# Designing a minibinder against a complex I assembly factor

The target is NADH dehydrogenase [ubiquinone] 1 alpha subcomplex assembly factor 3 from Hyphomicrobiales, or possibly one domain of it.

Target sequence: MAERPSTPFLPRQVPVGGYSERFFHFAGMSHDGSLLALPSGMSAWPVESFSALTTSDLAPVIAEARAFDLLILGTGRDPAHLPERMKVALRNAGIRFELMPTPAAASTYNILLGEGRPVAAALIAF

Starting binder, 85 residues: SNNYPIVEIEAAGRRVFVQVIEDDKERIRIRQFSENEPGRSLTLIVPKADMKKFVESQGVKTEGMDASKLTATFIKHKLDYLAAQ

Structure prediction before any mutation:
Amino acid sequence: MAERPSTPFLPRQVPVGGYSERFFHFAGMSHDGSLLALPSGMSAWPVESFSALTTSDLAPVIAEARAFDLLILGTGRDPAHLPERMKVALRNAGIRFELMPTPAAASTYNILLGEGRPVAAALIAF
Amino acid sequence: SNNYPIVEIEAAGRRVFVQVIEDDKERIRIRQFSENEPGRSLTLIVPKADMKKFVESQGVKTEGMDASKLTATFIKHKLDYLAAQ
């Protein structure tokens, strides 16, 4: 069953200038909560923690799979493993992905974005 | 609380809904959403001085604006600015 993509609140990807205590800082604003940085733009990701992540939460990322070649998945405070079912969903969509703690994920996303790489980020706030 | 109105604006070619959630001495907490996904609303926190500075940099005087008008004006111009880059 296809889900509608989230409406991005910024119409383009921007660097994530900082992260502190559940806030992502970008474009002169601070966002409270988990964040999607997809080719269509920046938007909220209504996922409270990595342990609460479900396969359906990946739907907005999968919907844009043809627009990027690497997903950076920020797992929150600690490194984490993605359940096999979710890895399969990403692979079936042709999405390469890397998991890392959220502060490192934001930094990696910024580097790749600055290099002009077609990248997506899905960042769990902690 | 819900004592501020939801304001509909057009920004970056889209309908955007904005509501002030909290207005304290220094900052405004903002809920931004689409009508189709109100449960996926975004919470933004912006210093008032930064809102005023940005809106004025876009040629709009902020004198006399209440929190809802300032916020809606800020979000519209910020989104338009980012879309134009």
């Amino acid at each position: 069953m296809a889900e509608r993509p989230s409406t991005p609140f910024l119409p383009r990807q921007v660097p994530v200038g900082g992260y502190s205590e559940r806030f992502f800082h970008f474009a002169g604003m601070s966002h409270d909560g988990s964040l999607l940085a997809l080719p269509s733009g920046m938007s909220a990701w209504p996922v409270e923690s990595f342990s609460a992540l479900t396969t359906s939460d990946l739907a907005p990322v999968i919907a844009e799979a043809r627009a990027f070649d690497l997903l950076i998945l920020g797992t929150g405070r600690d490194p984490a493993h993605l359940p096999e079912r979710m890895k399969v969903a990403l692979r079936n969509a042709g999405i390469r992905f890397e998991l890392m703690p959220t502060p490192a994920a934001a930094s990696t996303y910024n580097i790749l974005l600055g290099e002009g790489r077609p990248v997506a980020a899905a960042l769990i706030a902690f | 609380s819900n004592n501020y109105p939801i304001v509909e604006i057009e920004a970056a070619g889209r309908r955007v809904f904005v509501q002030v959630i909290e207005d304290d001495k220094e900052r405004i907490r903002i809920r931004q959403f689409s009508e189709n996904e109100p449960g996926r609303s975004l919470t933004l926190i912006v210093p008032k001085a930064d809102m005023k500075k940005f809106v004025e940099s876009q040629g709009v005087k902020t004198e006399g604006m209440d929190a809802s008008k300032l916020t809606a004006t800020f979000i519209k111009h910020k989104l338009d600015y980012l879309a134009a880059q």

The site combines a target strand, M29 to D32, with a loop containing the hydrophobic F9, L10 and P11. The binder's fourth strand pairs with the target strand, while its second helix rests against M29, L10 and P11.

All structures and binding outcomes here come from computation, not experiment. Each variant is compared with the template, the best design up to that point.

## E37D, F74L and L79D

Q: Binder E37 lies against target S6, while helix residues F74 and L79 meet M29 and L10, respectively. Does the E37D, F74L, L79D variant outperform the template?

A: No, it is predicted to underperform badly, and no reliable complex emerges. Placing a charge against hydrophobic L10 is a plausible cause, but the mutations cannot be separated.

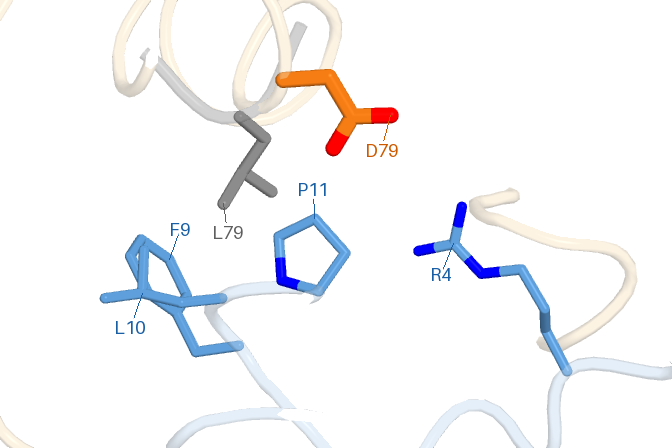
L79D, with the old side chain in gray, the new one in orange, and target R4, F9, L10 and P11 in blue. In every panel, a dashed line is a polar contact in that particular model; the discussion ignores those that don't recur across predictions.

## V46W

Q: V46, on the binder's pairing strand, touches target M29. How is binding affected by V46W?

A: Very negatively, according to the prediction, which finds no convincing bound arrangement. Tryptophan is probably too bulky for a spot where binder L44 and F74 also gather around M29.

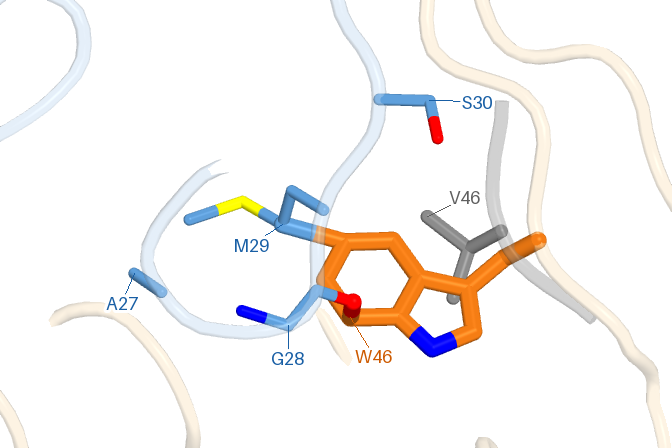
V46W beside target A27, G28, M29 and S30.

## T43N

Q: On the same strand, binder T43 hydrogen-bonds through its backbone to target H31 and D32, and also rests against D32. If we make T43N, do we lose affinity?

A: No, predicted affinity rises, and T43N joins the template. The backbone bonds persist while the packing against D32 disappears, so the contacts do not explain the gain.

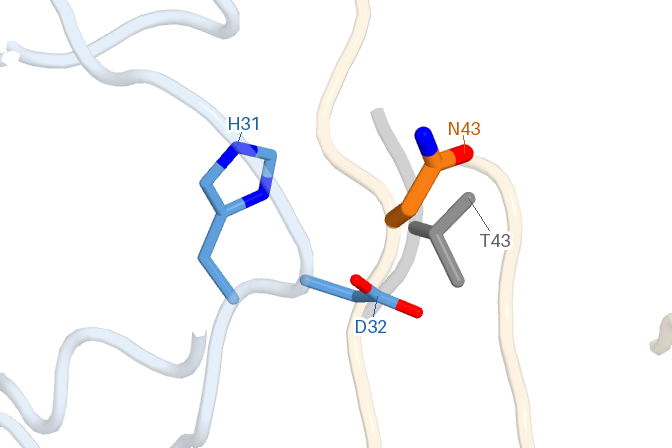
T43N opposite target H31 and D32.

## S34W, L44N and K78V

Q: Binder S34 now touches target F9, L44 lies against M29 and H31, and K78 hydrogen-bonds to the A27 backbone. Would S34W, L44N and K78V leave binding unaffected?

A: No, predicted binding drops sharply, and the binder cannot be placed reliably. Valine cannot make lysine's side-chain hydrogen bond, and asparagine removes hydrophobic surface. Either could contribute, as could tryptophan's bulk.

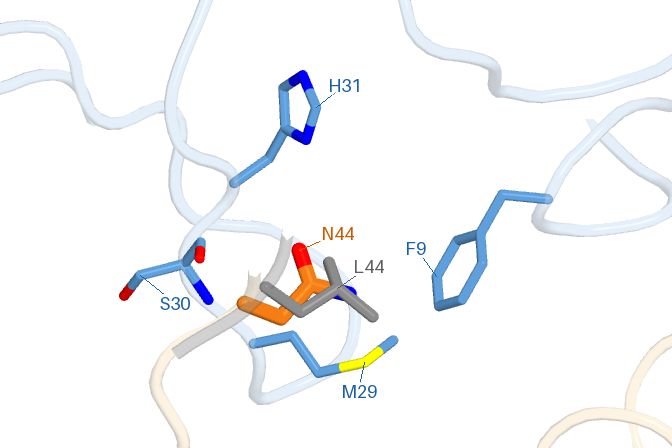
L44N among target F9, M29, S30 and H31.

## S41K

Q: Binder loop residue S41 shares a backbone hydrogen bond with target A44. Say we introduce S41K: gain, loss or no real change?

A: A predicted loss. K41 only grazes A44, and a new bond from binder E37 to the target S6 backbone does not compensate. The longer side chain may shift the loop out of bonding position.

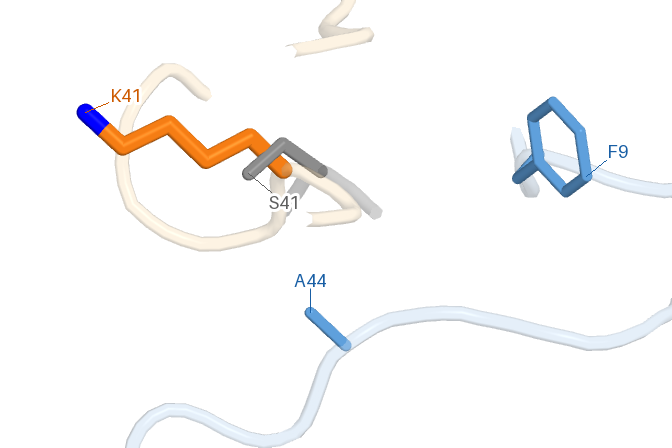
S41K near target F9 and A44.

## K78R

Q: From the binder's second helix, K78 hydrogen-bonds to the backbone of target A27. Suppose we make K78R. What happens to binding?

A: It is expected to weaken greatly. Arginine merely brushes target A27, G28 and M29, and the bond is gone. Positive charge alone seems insufficient; the broad guanidinium group may not fit where lysine's compact tip does.

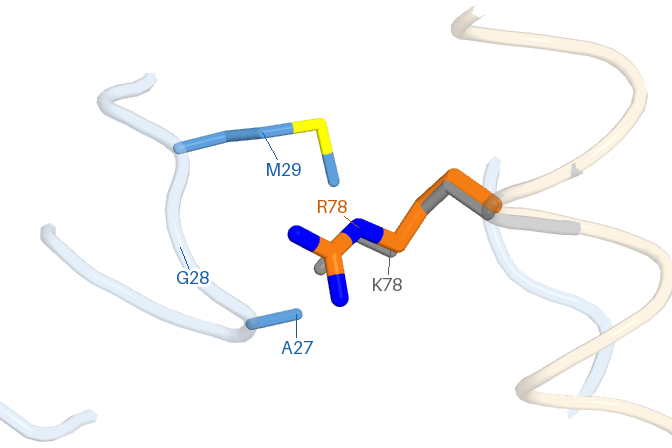
K78R alongside target A27, G28 and M29.

## R29N, N43H and L82E

Q: Binder R29 forms a salt bridge with target D32, the N43 backbone bonds to H31 and D32, and helix residue L82 contacts L10 and R12. Does combining R29N, N43H and L82E beat the template?

A: No, it underperforms in the prediction. E82 keeps L10 and gains a salt bridge and backbone bond to R12, while binder R14 and R40 gain bonds to the target loop. The losses apparently weigh more: the D32 salt bridge, the bond to H31, and binder Q32's bond to target F9.

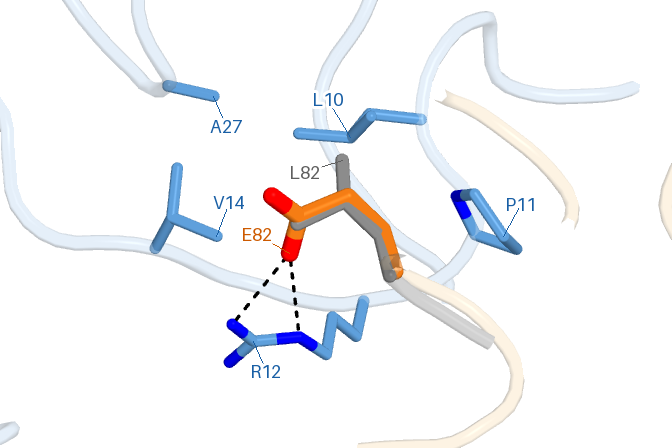
L82E with target L10, P11, R12, V14 and A27.

## E37R

Q: In this template, binder loop residue E37 has no lasting contact with the target. How does E37R affect binding?

A: Negatively, by prediction, even though arginine reaches target S6. That contact does not account for the decline, although the charge reversal might disturb the binder's own loop.

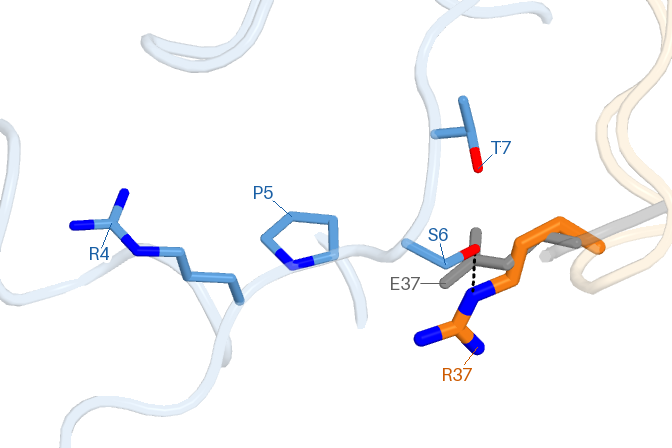
E37R near target R4, P5, S6 and T7.

## K78Q

Q: Binder K78 donates its hydrogen bond to the target A27 backbone. If we make K78Q, do we lose affinity?

A: Yes, predicted affinity falls steeply, with no dependable bound structure. Glutamine can donate hydrogen bonds but is shorter and neutral. Together with K78R, this suggests that the site favors lysine's particular combination of reach, shape and charge.

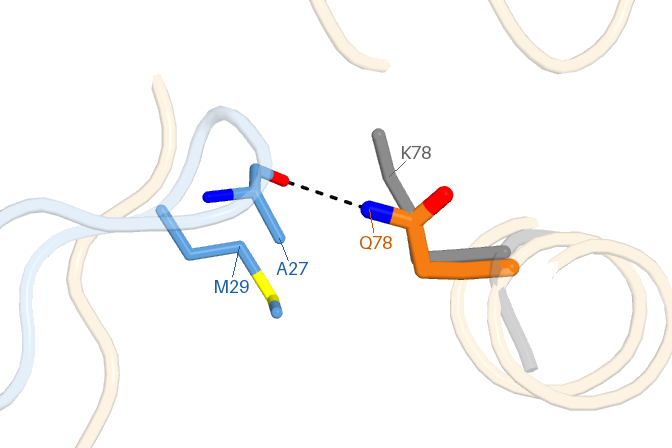
K78Q beside target A27 and M29.

## N36R

Q: Binder loop residue N36 just skims target P5. Is it true that N36R leaves binding unaffected?

A: Yes, predicted binding is essentially unaffected, and the template keeps N36. Arginine makes only glancing contact with target R4 and T7, while binder L82 gains a backbone bond to R12. The side chain probably remains mostly in solvent.

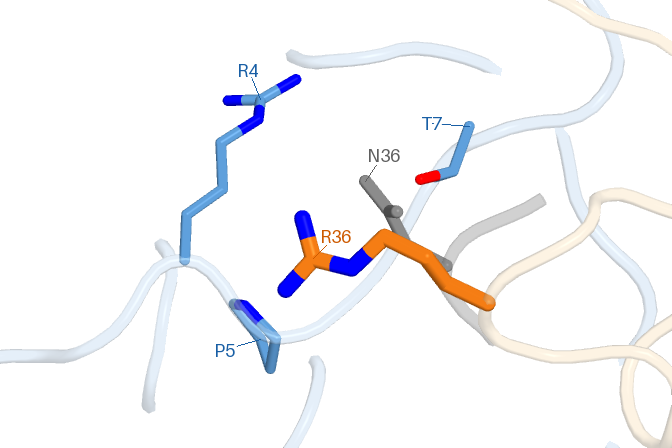
N36R near target R4, P5 and T7.

## R14L, R29L and Q32L

Q: On the binder's sheet, R14 bonds to the target S6 backbone and touches T7, R29 pairs with D32, and Q32 lies against F9 while bonding to its backbone. Say we make all three leucine: gain, loss or no real change?

A: A computed loss. The T7 and F9 packing survives, but the hydrogen bonds and salt bridge vanish. Leucine's inability to supply those polar contacts is the likely cause, though no single mutation can be blamed.

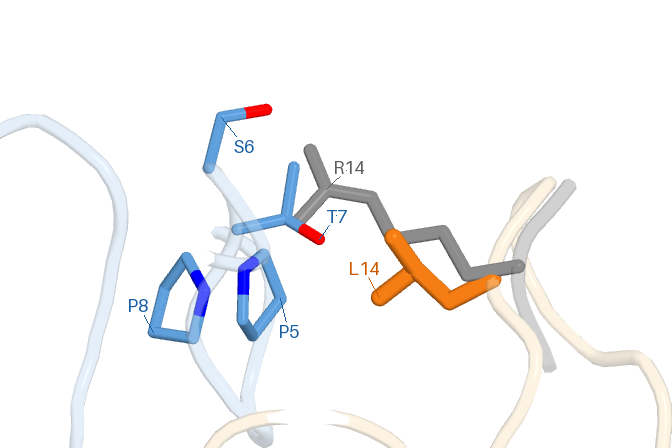
R14L alongside target P5, S6, T7 and P8.

## F17L, F74S and A83Y

Q: Binder F17, on the second strand, has no consistent target contact; on the helix, F74 meets target M29 and A83 brushes P11. Suppose we introduce F17L, F74S and A83Y. What happens?

A: Binding is predicted to weaken severely, leaving no trustworthy complex to inspect. Both variants that replace F74 fare badly, hinting that its ring matters against M29, but each carries other mutations.

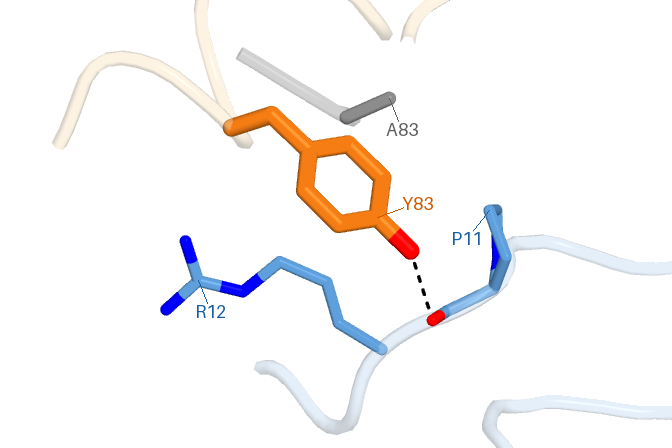
A83Y next to target P11 and R12.

## N36I, E37K and L44N

Q: Binder N36 grazes target P5, E37 has no stable partner, and L44 sits against M29 and H31. Does the N36I, E37K, L44N variant outperform the template?

A: No, its modelled binding is weaker. Neither new loop residue engages the target. N44 touches F9 and H31 and hydrogen-bonds to H31, but leaves M29, and binder R40 loses its bond to target S43. The new polar contact may be a poor substitute for covering methionine.

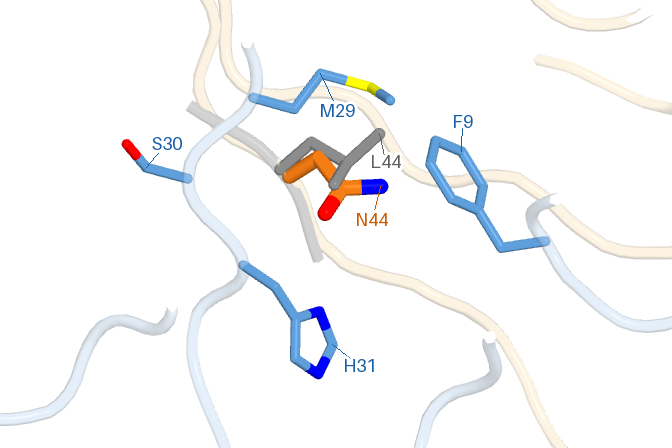
L44N with target F9, M29, S30 and H31.

## R40N

Q: Binder loop residue R40 hydrogen-bonds to target S43. How is binding affected by R40N?

A: Positively, the prediction says, and R40N enters the template. Asparagine settles against target A44 and P46, while the S43 bond and binder L42's contact with S43 are lost. A shorter side chain may let this loop fit more closely.

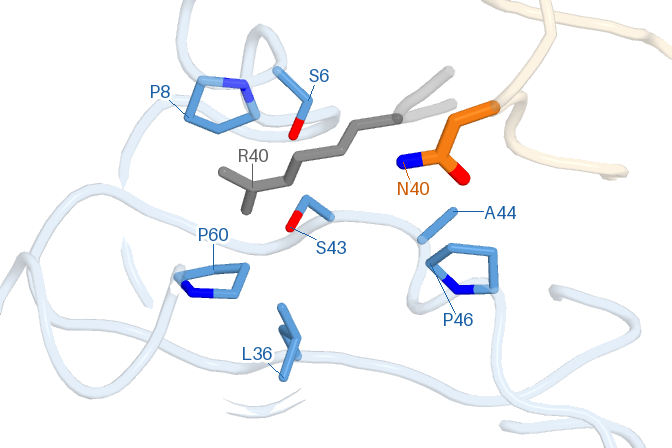
R40N with nearby target residues, including S43, A44 and P46.

## R14L, E35A and I45L

Q: Binder R14 now rests on target T7 and P8, loop residue E35 has no regular contact, and I45 touches F23 while pairing backbones with S30. If we make R14L, E35A and I45L, do we lose affinity?

A: No, we gain predicted affinity, and all three are carried forward. L14 meets target L10 and P11, and binder L82 adds V14. L45 preserves the old contacts, and A35 remains unengaged. Better hydrophobic coverage is a plausible reason, but R14L is never tested alone and also appeared in a weaker variant, alongside R29L and Q32L.

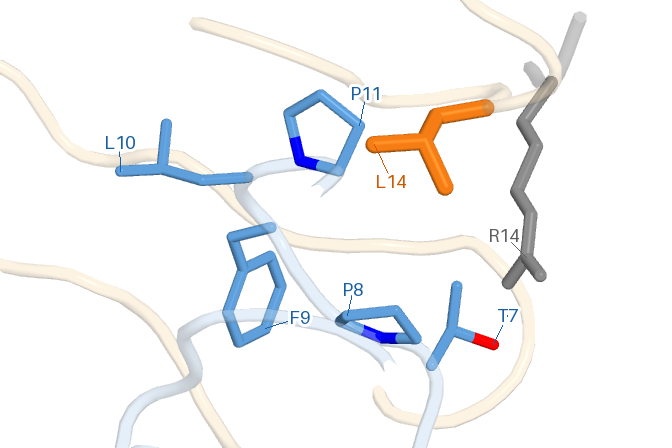
R14L beside the target loop from T7 to P11.

## I28G, Q32F and S68E

Q: Binder Q32 packs against target F9 and bonds to its backbone, whereas strand residue I28 and helix residue S68 have no persistent target contacts. Would I28G, Q32F and S68E leave binding unaffected?

A: No, predicted binding plunges, and no well-defined complex appears. Phenylalanine cannot reproduce glutamine's hydrogen bond, and glycine may destabilize the binder's sheet, though their effects are not isolated.

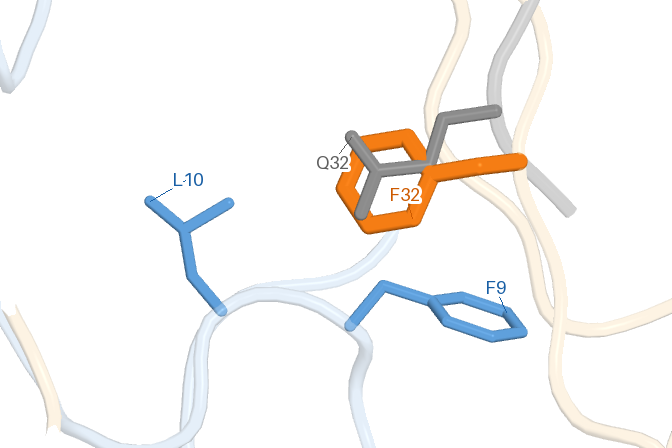
Q32F next to target F9 and L10.

## F33I, S41I and Q85E

Q: Binder F33 lightly touches target F9, S41 now skims F9, H31 and A44, and the terminal Q85 leans on R12. Say we introduce F33I, S41I and Q85E: gain, loss or no real change?

A: A large predicted loss. E85 forms a salt bridge with R12, but neither isoleucine holds contact with F9. Binder N40 loses target P46, and L82 trades its R12 packing for a backbone bond. As with S41K, a larger residue at position 41 may distort the loop.

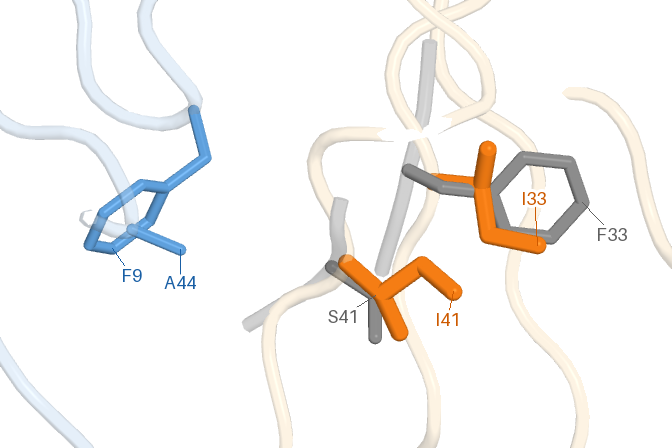
S41I and F33I near target F9 and A44.

## P38F

Q: Binder P38 sits in a loop without sustained target contact. Suppose we make P38F. What happens to binding?

A: It is expected to weaken greatly. F38 does not engage the target either, yet binder L14 loses L10 and P11, and L82 loses V14, while binder R29 and N43 regain contacts with D32. Proline's rigidity may shape the loop in a way that positions the wider interface.

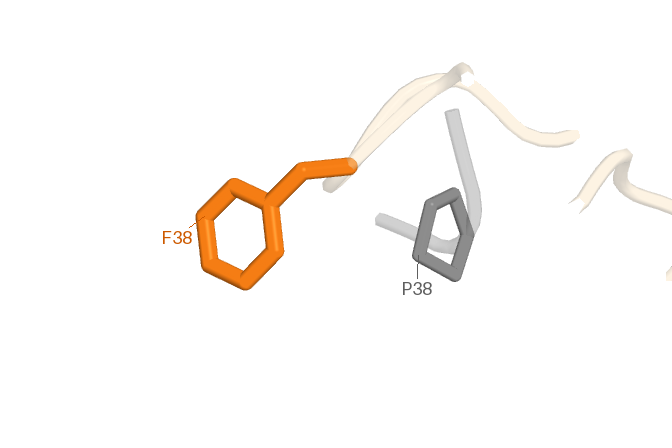
P38F, with no target residue close enough to be drawn.

## The resulting design

The best design carries R14L, E35A, R40N, T43N and I45L. It is predicted to bind far better than the starting binder, and its interface is modelled with confidence.

Final sequence: SNNYPIVEIEAAGLRVFVQVIEDDKERIRIRQFSANEPGNSLNLLVPKADMKKFVESQGVKTEGMDASKLTATFIKHKLDYLAAQ

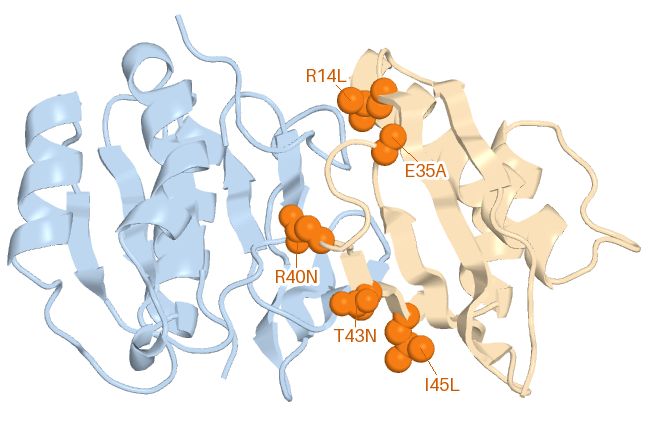
The final complex, with the target in pale blue, the binder in pale orange, and side chains that differ from the start as orange spheres.

## What this target wants from a binder

The predictions favor strand pairing surrounded by hydrophobic packing. Binder N43 and L45 bond through their backbones to the target stretch from S30 to D32, and L45 also meets F23. Binder L44, V46 and F74 cover target M29, while L42 contacts F9, H31 and A44. Nonpolar A12, L14, L79, L82 and A83 gather around target L10 and P11.

They also favor specific donors to the target backbone: lysine at binder position 78 for A27 and, less certainly, glutamine at 32 for F9. In the binder loop, the preferred residues are asparagine at 40, a small serine at 41 and proline at 38, while position 36 tolerates arginine.

Single mutations argue against tryptophan at 46, arginine or glutamine at 78, lysine at 41, arginine at 37 and phenylalanine at 38. Combined mutations suggest, more tentatively, avoiding polar residues at 44, 74 and 79. New salt bridges to target R12 are not enough to rescue predicted binding in variants that lose contacts elsewhere.